# Nanobody design against a Ruminococcus bromii ASCH domain-containing protein

Target: MNNILISIKPQWCNLILNGRKTLEIRKSKPNLTTPFRCYIYCSEKNAQNPHHILEIHNSDGKIIKANGKVIGEFICDYIKEYRTELYESDGEYYENIREVWQSEDDSSEEEYRIIVSNDNGNLNHNEILQKSCLSLDELKKYVGLGDSHFFSWHISDFKLYDKPISIEKAPQTWCYCAKIKGEQNESDKKRSQ

Starting nanobody, numbered sequentially like the target: EVQLVESGGGQVETGGSLRLSCQASGSTFSDYPMAWFRQRPGKEREFVATIYGLGVTITYGSSVKGRFTISRDNAKSTVYLQMNSLKPEDTAVYYCYAWKPGSTSWGQGTQVTVSS

Computed backbone of the complex, before any changes:
Amino acid sequence: MNNILISIKPQWCNLILNGRKTLEIRKSKPNLTTPFRCYIYCSEKNAQNPHHILEIHNSDGKIIKANGKVIGEFICDYIKEYRTELYESDGEYYENIREVWQSEDDSSEEEYRIIVSNDNGNLNHNEILQKSCLSLDELKKYVGLGDSHFFSWHISDFKLYDKPISIEKAPQTWCYCAKIKGEQNESDKKRSQ
Amino acid sequence: EVQLVESGGGQVETGGSLRLSCQASGSTFSDYPMAWFRQRPGKEREFVATIYGLGVTITYGSSVKGRFTISRDNAKSTVYLQMNSLKPEDTAVYYCYAWKPGSTSWGQGTQVTVSS
Repeated sequence: MNNILISIKPQWCNLILNGRKTLEIRKSKPNLTTPFRCYIYCSEKNAQNPHHILEIHNSDGKIIKANGKVIGEFICDYIKEYRTELYESDGEYYENIREVWQSEDDSSEEEYRIIVSNDNGNLNHNEILQKSCLSLDELKKYVGLGDSHFFSWHISDFKLYDKPISIEKAPQTWCYCAKIKGEQNESDKKRSQ
Repeated sequence: EVQLVESGGGQVETGGSLRLSCQASGSTFSDYPMAWFRQRPGKEREFVATIYGLGVTITYGSSVKGRFTISRDNAKSTVYLQMNSLKPEDTAVYYCYAWKPGSTSWGQGTQVTVSS
């Protein structure tokens, strides 16, 4: 099984639909080589809260409540790894987030760049915050402080289903899955490539 | 509050093309879906197409898929409907539609007439 079924809250699903959110932040990644297909399950949690209702237009022009269903799919074409640092020096508190990757010349060597830091007062319009649609505070609350790490899963080729698909068991976070029937139309079948 | 003004309607022969435009007023144009609907003589309004936010997600009605293309220019607060291979059945008043969670806005419509 070489696909992922991922649970995403309705407000983040809406931002994916709109094209604003192109990075999904997770504390883990699958043991899969990119690119791989991800099916989006829109979670049901807090469905009574109006801000947590996902509505879509179908091909009949009806507004459909898509909560609790598989709403579509994307291709995860790359994943980036990040590490958090929290330390004290000379009575001052420092917070860094580093993007890390393996050296092209030596797979045992890591390279990095600092993407978020408050040691110089430079909290700026960082690509990860803009594309994940998270505030810095939201990101920190999710990933925690200290020596931890997280991943950004890049969202490409998002496709909204005309009819969201019911499933028996939704993942808590994400799981491996077989190809879900009904995610393709006739033009996709004819291309076969 | 969003006001919508359609333009680009007119008369065209079967097989021809037209491009409709809808100018939106107000802020936050790129935050909500825009759509086209049409009303044929003696019929109820029917769905034509929806385009979400930044234009990466689009849904077409089955009767126009493959012939019509919806697009948006968020810098100009404008949504377009490119209509190709027009048929007499496409004769209708075309309405622009802005969908916001909790509210909706309609334009006044633009007439498209396809002659045989």

All structures, and whether binding rises or falls, are computed predictions that no measurement has confirmed.

## Mutant 1

Gly55→Leu and Thr59→Lys, both in CDR2, greatly reduce predicted binding relative to the starting nanobody, which remains the running best. Gly55 only grazes target Asn18, while Thr59 rests against target Asn58. The longer side chains may crowd these spots, but no reliable pose emerges to show it.

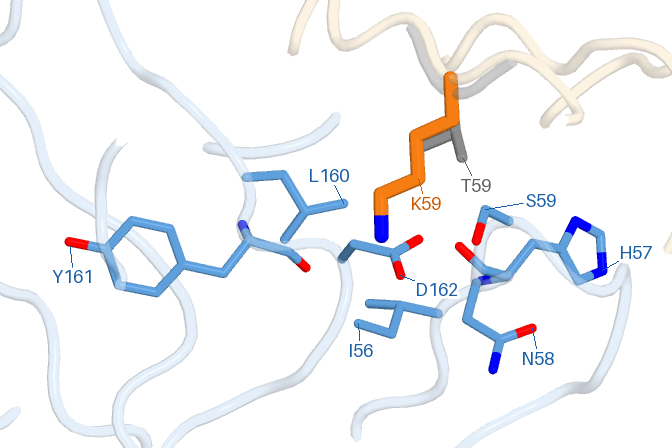
Thr59→Lys overlaid on the earlier pose near target Asn58 and Ser59, with the old side chain gray, the new one orange and target residues blue. Dashes in these pictures mark polar contacts in a single prediction; some don't hold up in repeat predictions, and the text doesn't count them.

## Mutant 2

With Thr50→Ile and Gly53→Asp in CDR2 and Trp99→Tyr in CDR3, predicted binding is improved, making this the running best. Ile50 trades threonine's hydrogen bond to target His57 for packing. Tyr99 adds a hydrogen bond to that histidine but gives up tryptophan's contacts with target Glu55 and Ile63. Asp53 loses glycine's backbone hydrogen bond to target Asn18, packing against it instead and forming a salt bridge with target Arg20. No single mutation can be credited.

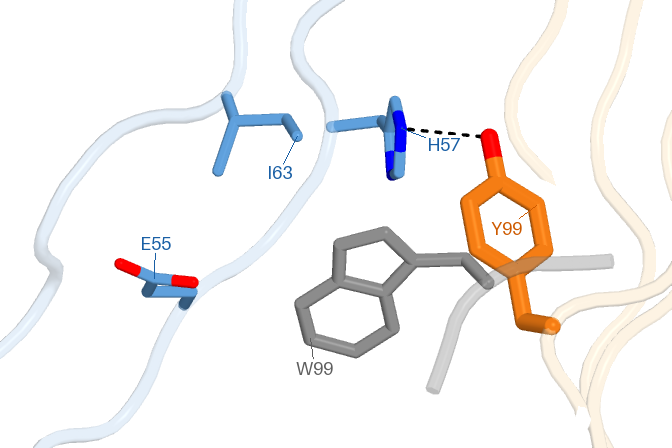
Trp99→Tyr beside target Glu55, His57 and Ile63.

## Mutant 3

Reverting with Ile50→Thr and Tyr99→Trp sharply reduces predicted binding. Both outgoing residues contact target His57, and the mutant has no dependable pose. It is simply the starting nanobody plus Asp53, which suggests that the aspartate alone does not explain the previous gain.

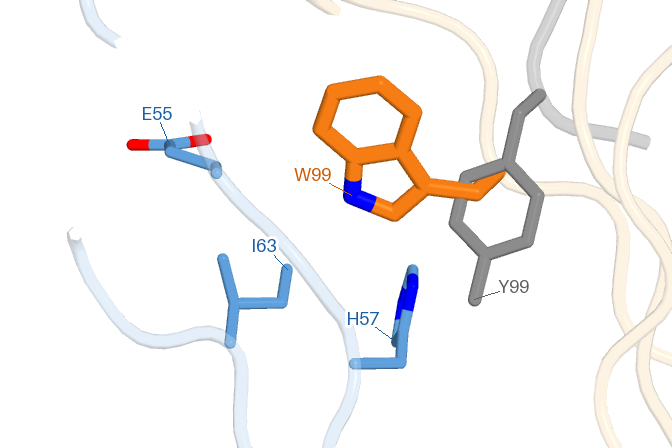
Tyr99→Trp with target Glu55, His57 and Ile63.

## Mutant 4

Ser30→Phe in CDR1, Tyr52→Trp in CDR2 and Tyr99→Trp leave predicted binding much reduced. Ser30 hydrogen-bonds through its backbone to target Arg20. Tyr52 packs against target Leu17 and hydrogen-bonds to the backbone of target His57, a reach that tryptophan may not reproduce. The mutant's placement is too uncertain to single out a cause.

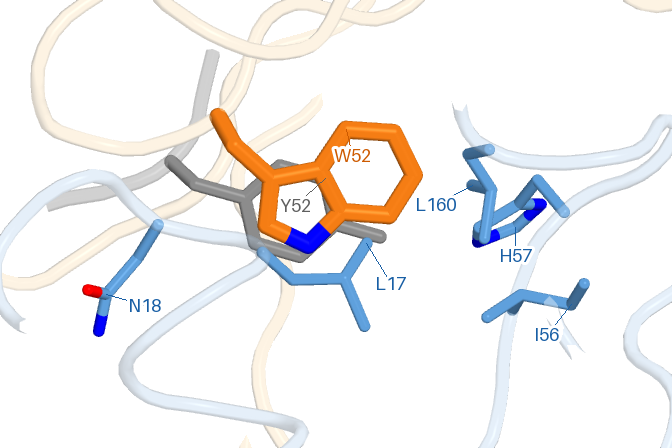
Tyr52→Trp near target Leu17 and His57.

## Mutant 5

After Tyr52→Met and Leu54→Pro in CDR2, predicted binding is heavily reduced, with no credible pose. Methionine lacks tyrosine's hydroxyl. Leu54 shares a backbone hydrogen bond with target Asn18 and packs on target Gly19 and Arg20; proline, rigid and without an amide hydrogen, may disturb that fit.

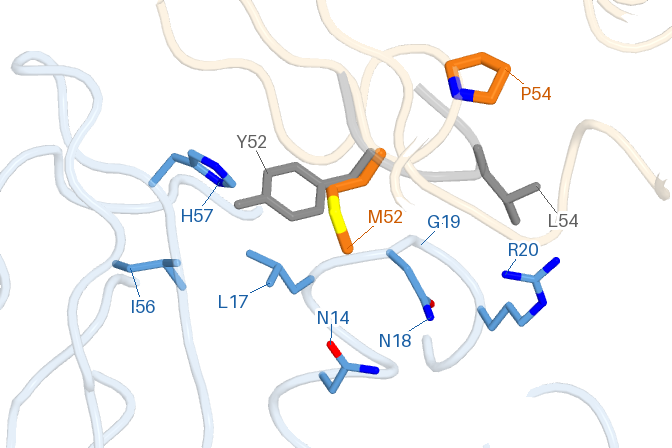
Tyr52→Met and Leu54→Pro overlaid on the earlier pose near target Leu17, Asn18 and His57.

## Mutant 6

Asp53→Pro and Thr57→Tyr in CDR2 bring a large reduction in predicted binding and an unresolved pose. Proline cannot keep the salt bridge to target Arg20. Thr57 hydrogen-bonds to the backbone of target Leu17 and touches both it and target Leu160, a spot that may be too tight for tyrosine.

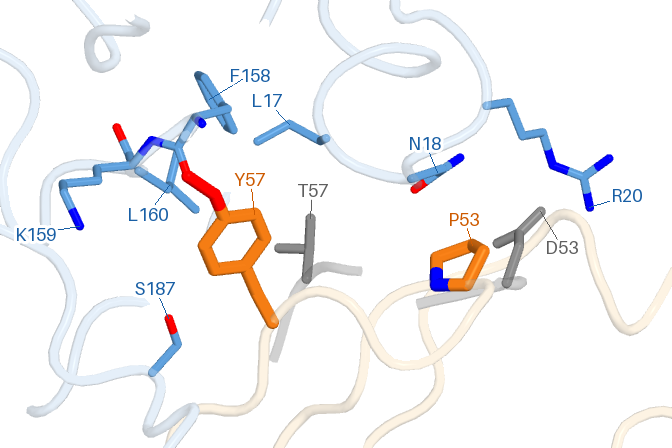
Thr57→Tyr and Asp53→Pro near target Leu17, Arg20 and Leu160.

## Mutant 7

For Ile50→Ser with Val56→Thr in CDR2, predicted binding is strongly reduced. Ile50 lies against target His57 and Val56 against target Gly19. Making both contacts polar may weaken the packing, though there is no trustworthy pose to check.

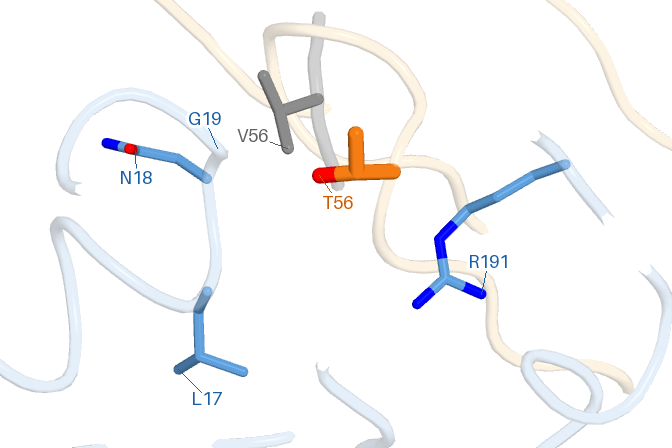
Val56→Thr near target Asn18 and Gly19.

## Mutant 8

Ser30→Pro, Ile50→Thr and Leu54→Phe together reduce predicted binding greatly. The outgoing residues contact target Arg20, His57 and the Asn18–Arg20 stretch, respectively. Proline could strain CDR1 and phenylalanine could crowd CDR2, but without a reliable pose the cause stays open.

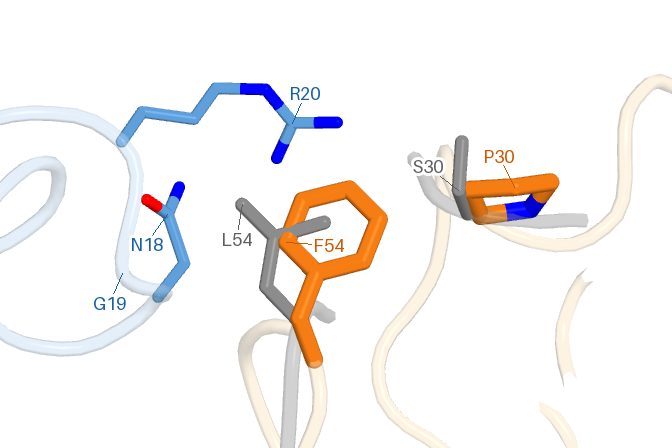
Leu54→Phe and Ser30→Pro overlaid on the earlier pose beside target Asn18, Gly19 and Arg20.

## Mutant 9

Asp53→Gly and Tyr99→Arg improve predicted binding, and the mutant becomes the running best. Gly53 regains its backbone hydrogen bond to target Asn18 at the cost of the salt bridge. Arg99 loses tyrosine's hydrogen bond but pairs with target Glu55 and packs on target His57 and Ile63, while binder Tyr97 now hydrogen-bonds to that histidine. Arginine's long stem and positive tip plausibly suit this partly acidic patch, although the two mutations are not separated.

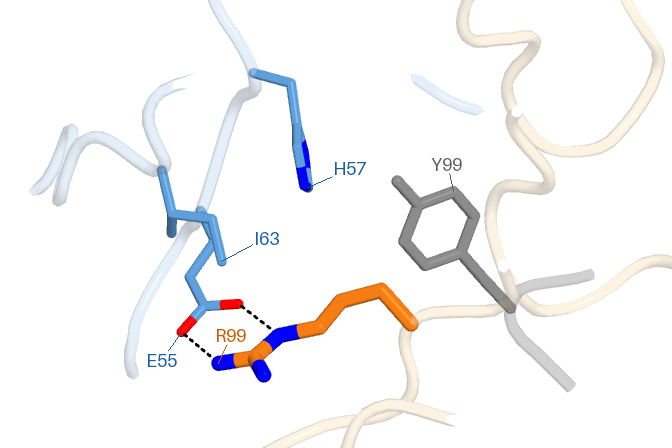
Tyr99→Arg beside target Glu55, His57 and Ile63.

## Mutant 10

When CDR3 takes Tyr97→Trp and Arg99→Glu, predicted binding is severely reduced and the pose becomes uncertain. Glutamate would face the like charge of target Glu55 where arginine makes a salt bridge. Tryptophan may also miss Tyr97's hydrogen bond to target His57.

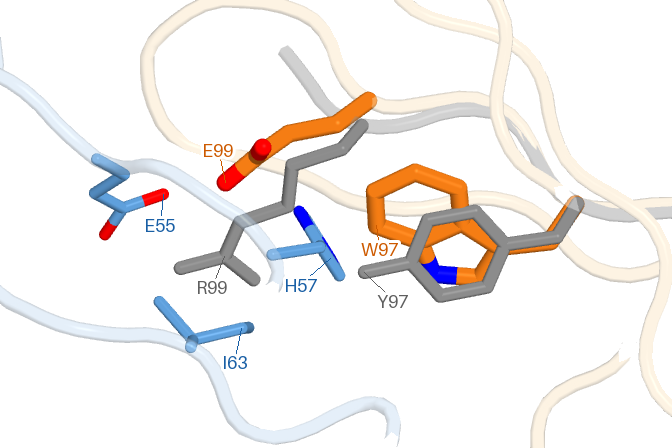
Arg99→Glu and Tyr97→Trp overlaid on the earlier pose near target Glu55, His57 and Ile63.

## Mutant 11

Leu54→Thr with Val56→Ser reduces predicted binding. Thr54 keeps the backbone hydrogen bond to target Asn18 and adds another to the same residue's backbone, but loses leucine's packing on target Gly19 and Arg20. Position 56 only brushes the target either way. The extra bond apparently fails to repay the lost nonpolar contact.

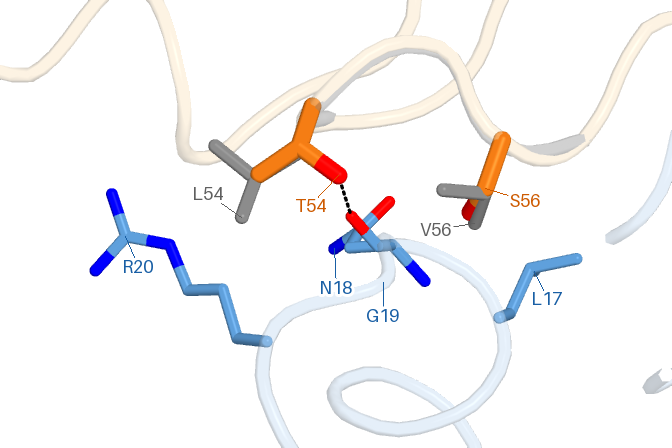
Leu54→Thr and Val56→Ser along target Leu17 to Arg20.

## Mutant 12

With Ser30→Ile and the CDR3 mutation Pro101→Val, predicted binding is improved, giving a new running best. Ser30 scarcely reaches target Arg20, and Ile30 makes no lasting contact. Pro101 touches target Pro50 and His51, whereas Val101 covers target Pro50, Ile53 and Glu55. This broader, largely nonpolar packing is the likelier explanation, though valine is not tried alone.

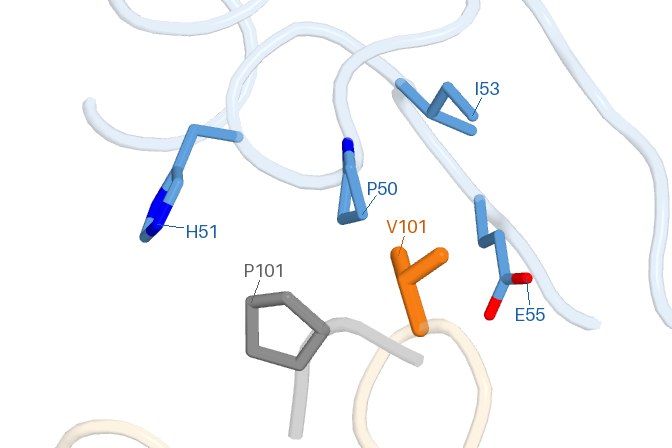
Pro101→Val near target Pro50, His51, Ile53 and Glu55.

## Mutant 13

Tyr52→Glu and Arg99→Tyr give greatly reduced predicted binding and no settled pose. Glutamate would put a charge beside nonpolar target Leu17, and Tyr99 forfeits the salt bridge to target Glu55. Since mutant 2 accommodates Tyr99, position 52 is the stronger suspect.

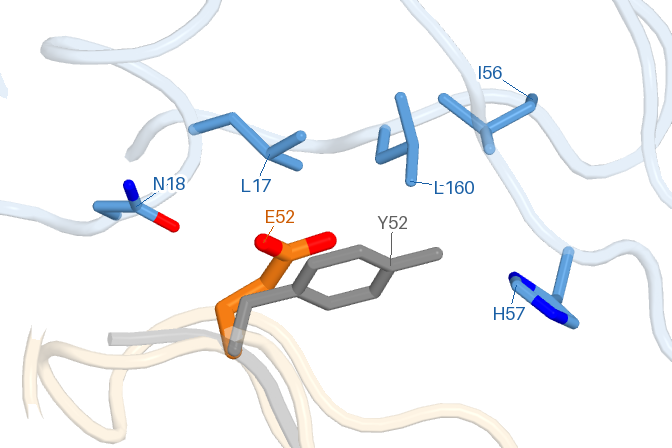
Tyr52→Glu overlaid on the earlier pose near target Leu17 and His57.

## Mutant 14

Asp31→Asn in CDR1, combined with Tyr52→Phe, reduces predicted binding steeply, leaving no convincing pose. Both preserve shape, but asparagine lacks the charge that pairs with target Arg20, and phenylalanine lacks the hydroxyl to bond with the backbone of target His57. At least one of these polar links probably matters.

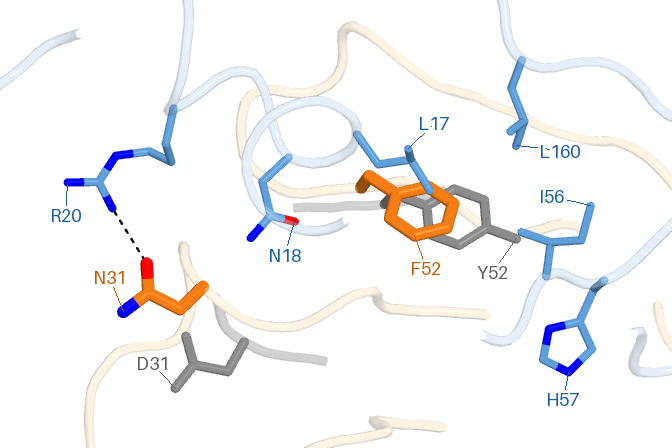
Tyr52→Phe and Asp31→Asn near target Leu17, Arg20 and His57.

## Mutant 15

Under Tyr52→Gln, Gly55→Asn and Arg99→Lys, predicted binding is much reduced and the pose is unreliable. Glutamine offers no ring to target Leu17, and asparagine adds bulk near target Asn18. Lysine keeps the positive charge facing target Glu55, but its own effect cannot be judged here.

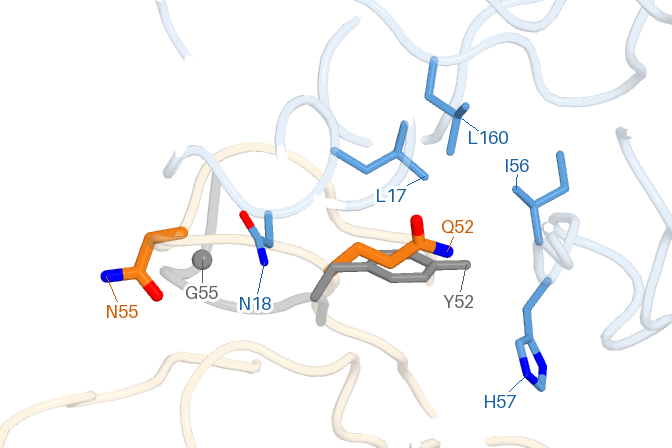
Tyr52→Gln and Gly55→Asn near target Leu17, Asn18 and His57.

## Mutant 16

Gly53→Gln and Tyr97→Met produce a large reduction in predicted binding. Gln53 packs against target Asn18 without glycine's backbone hydrogen bond. Met97 hardly reaches target His57, which tyrosine both packs against and hydrogen-bonds to. Framework Phe47 shifts from target Asp60 toward His57, and Thr59 loses target Ser59. The two lost hydrogen bonds probably contribute.

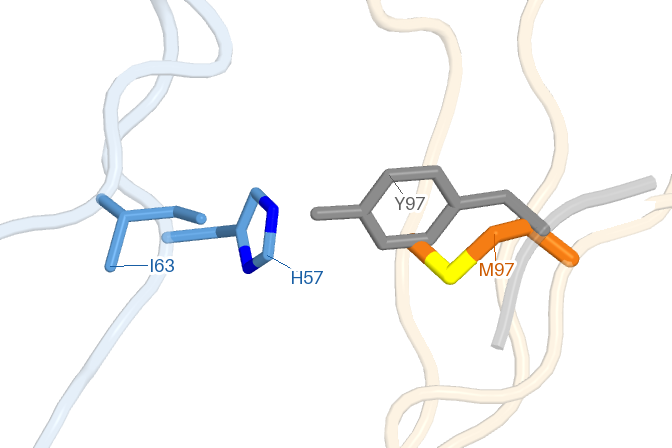
Tyr97→Met beside target His57 and Ile63.

## The resulting design

Mutant 12 is the overall best, carrying Ser30→Ile, Thr50→Ile, Trp99→Arg and Pro101→Val. Its predicted binding is greatly improved over the start, and its interface is modelled with confidence.

Final sequence: EVQLVESGGGQVETGGSLRLSCQASGSTFIDYPMAWFRQRPGKEREFVAIIYGLGVTITYGSSVKGRFTISRDNAKSTVYLQMNSLKPEDTAVYYCYARKVGSTSWGQGTQVTVSS

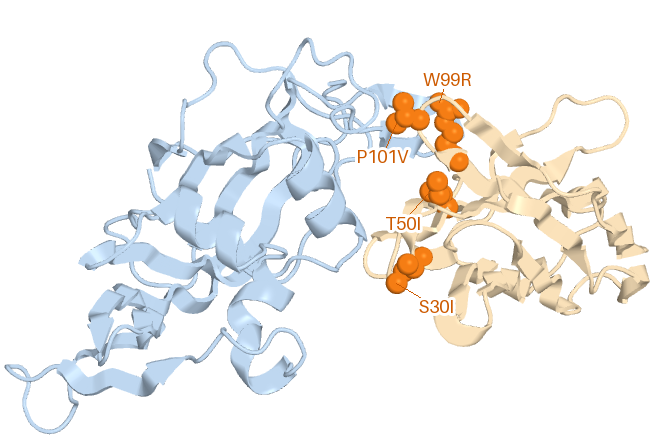
The final complex, with the target pale blue, the nanobody pale orange and side chains that differ from the start as orange spheres.

## What the target wants

The predictions favor surrounding target His57 with nonpolar Ile50, hydrogen-bonding Tyr52 and Tyr97, and a long, positive Arg99 that also pairs with target Glu55. Nearby, Val101 suits target Pro50 and Ile53, and Phe47 covers target Ser59 to Gly61.

Along target Leu17 to Arg20, they favor backbone hydrogen bonds from Gly53 and Leu54, leucine's nonpolar bulk, a small hydroxyl-bearing Thr57, and acidic Asp31 opposite the arginine.

The predictions argue against replacing Tyr52 or Tyr97, placing an acid at 99, enlarging Gly55, putting proline in CDR2, or making 50, 54 and 56 polar. These mutations all come in combinations, so each individual preference remains an inference.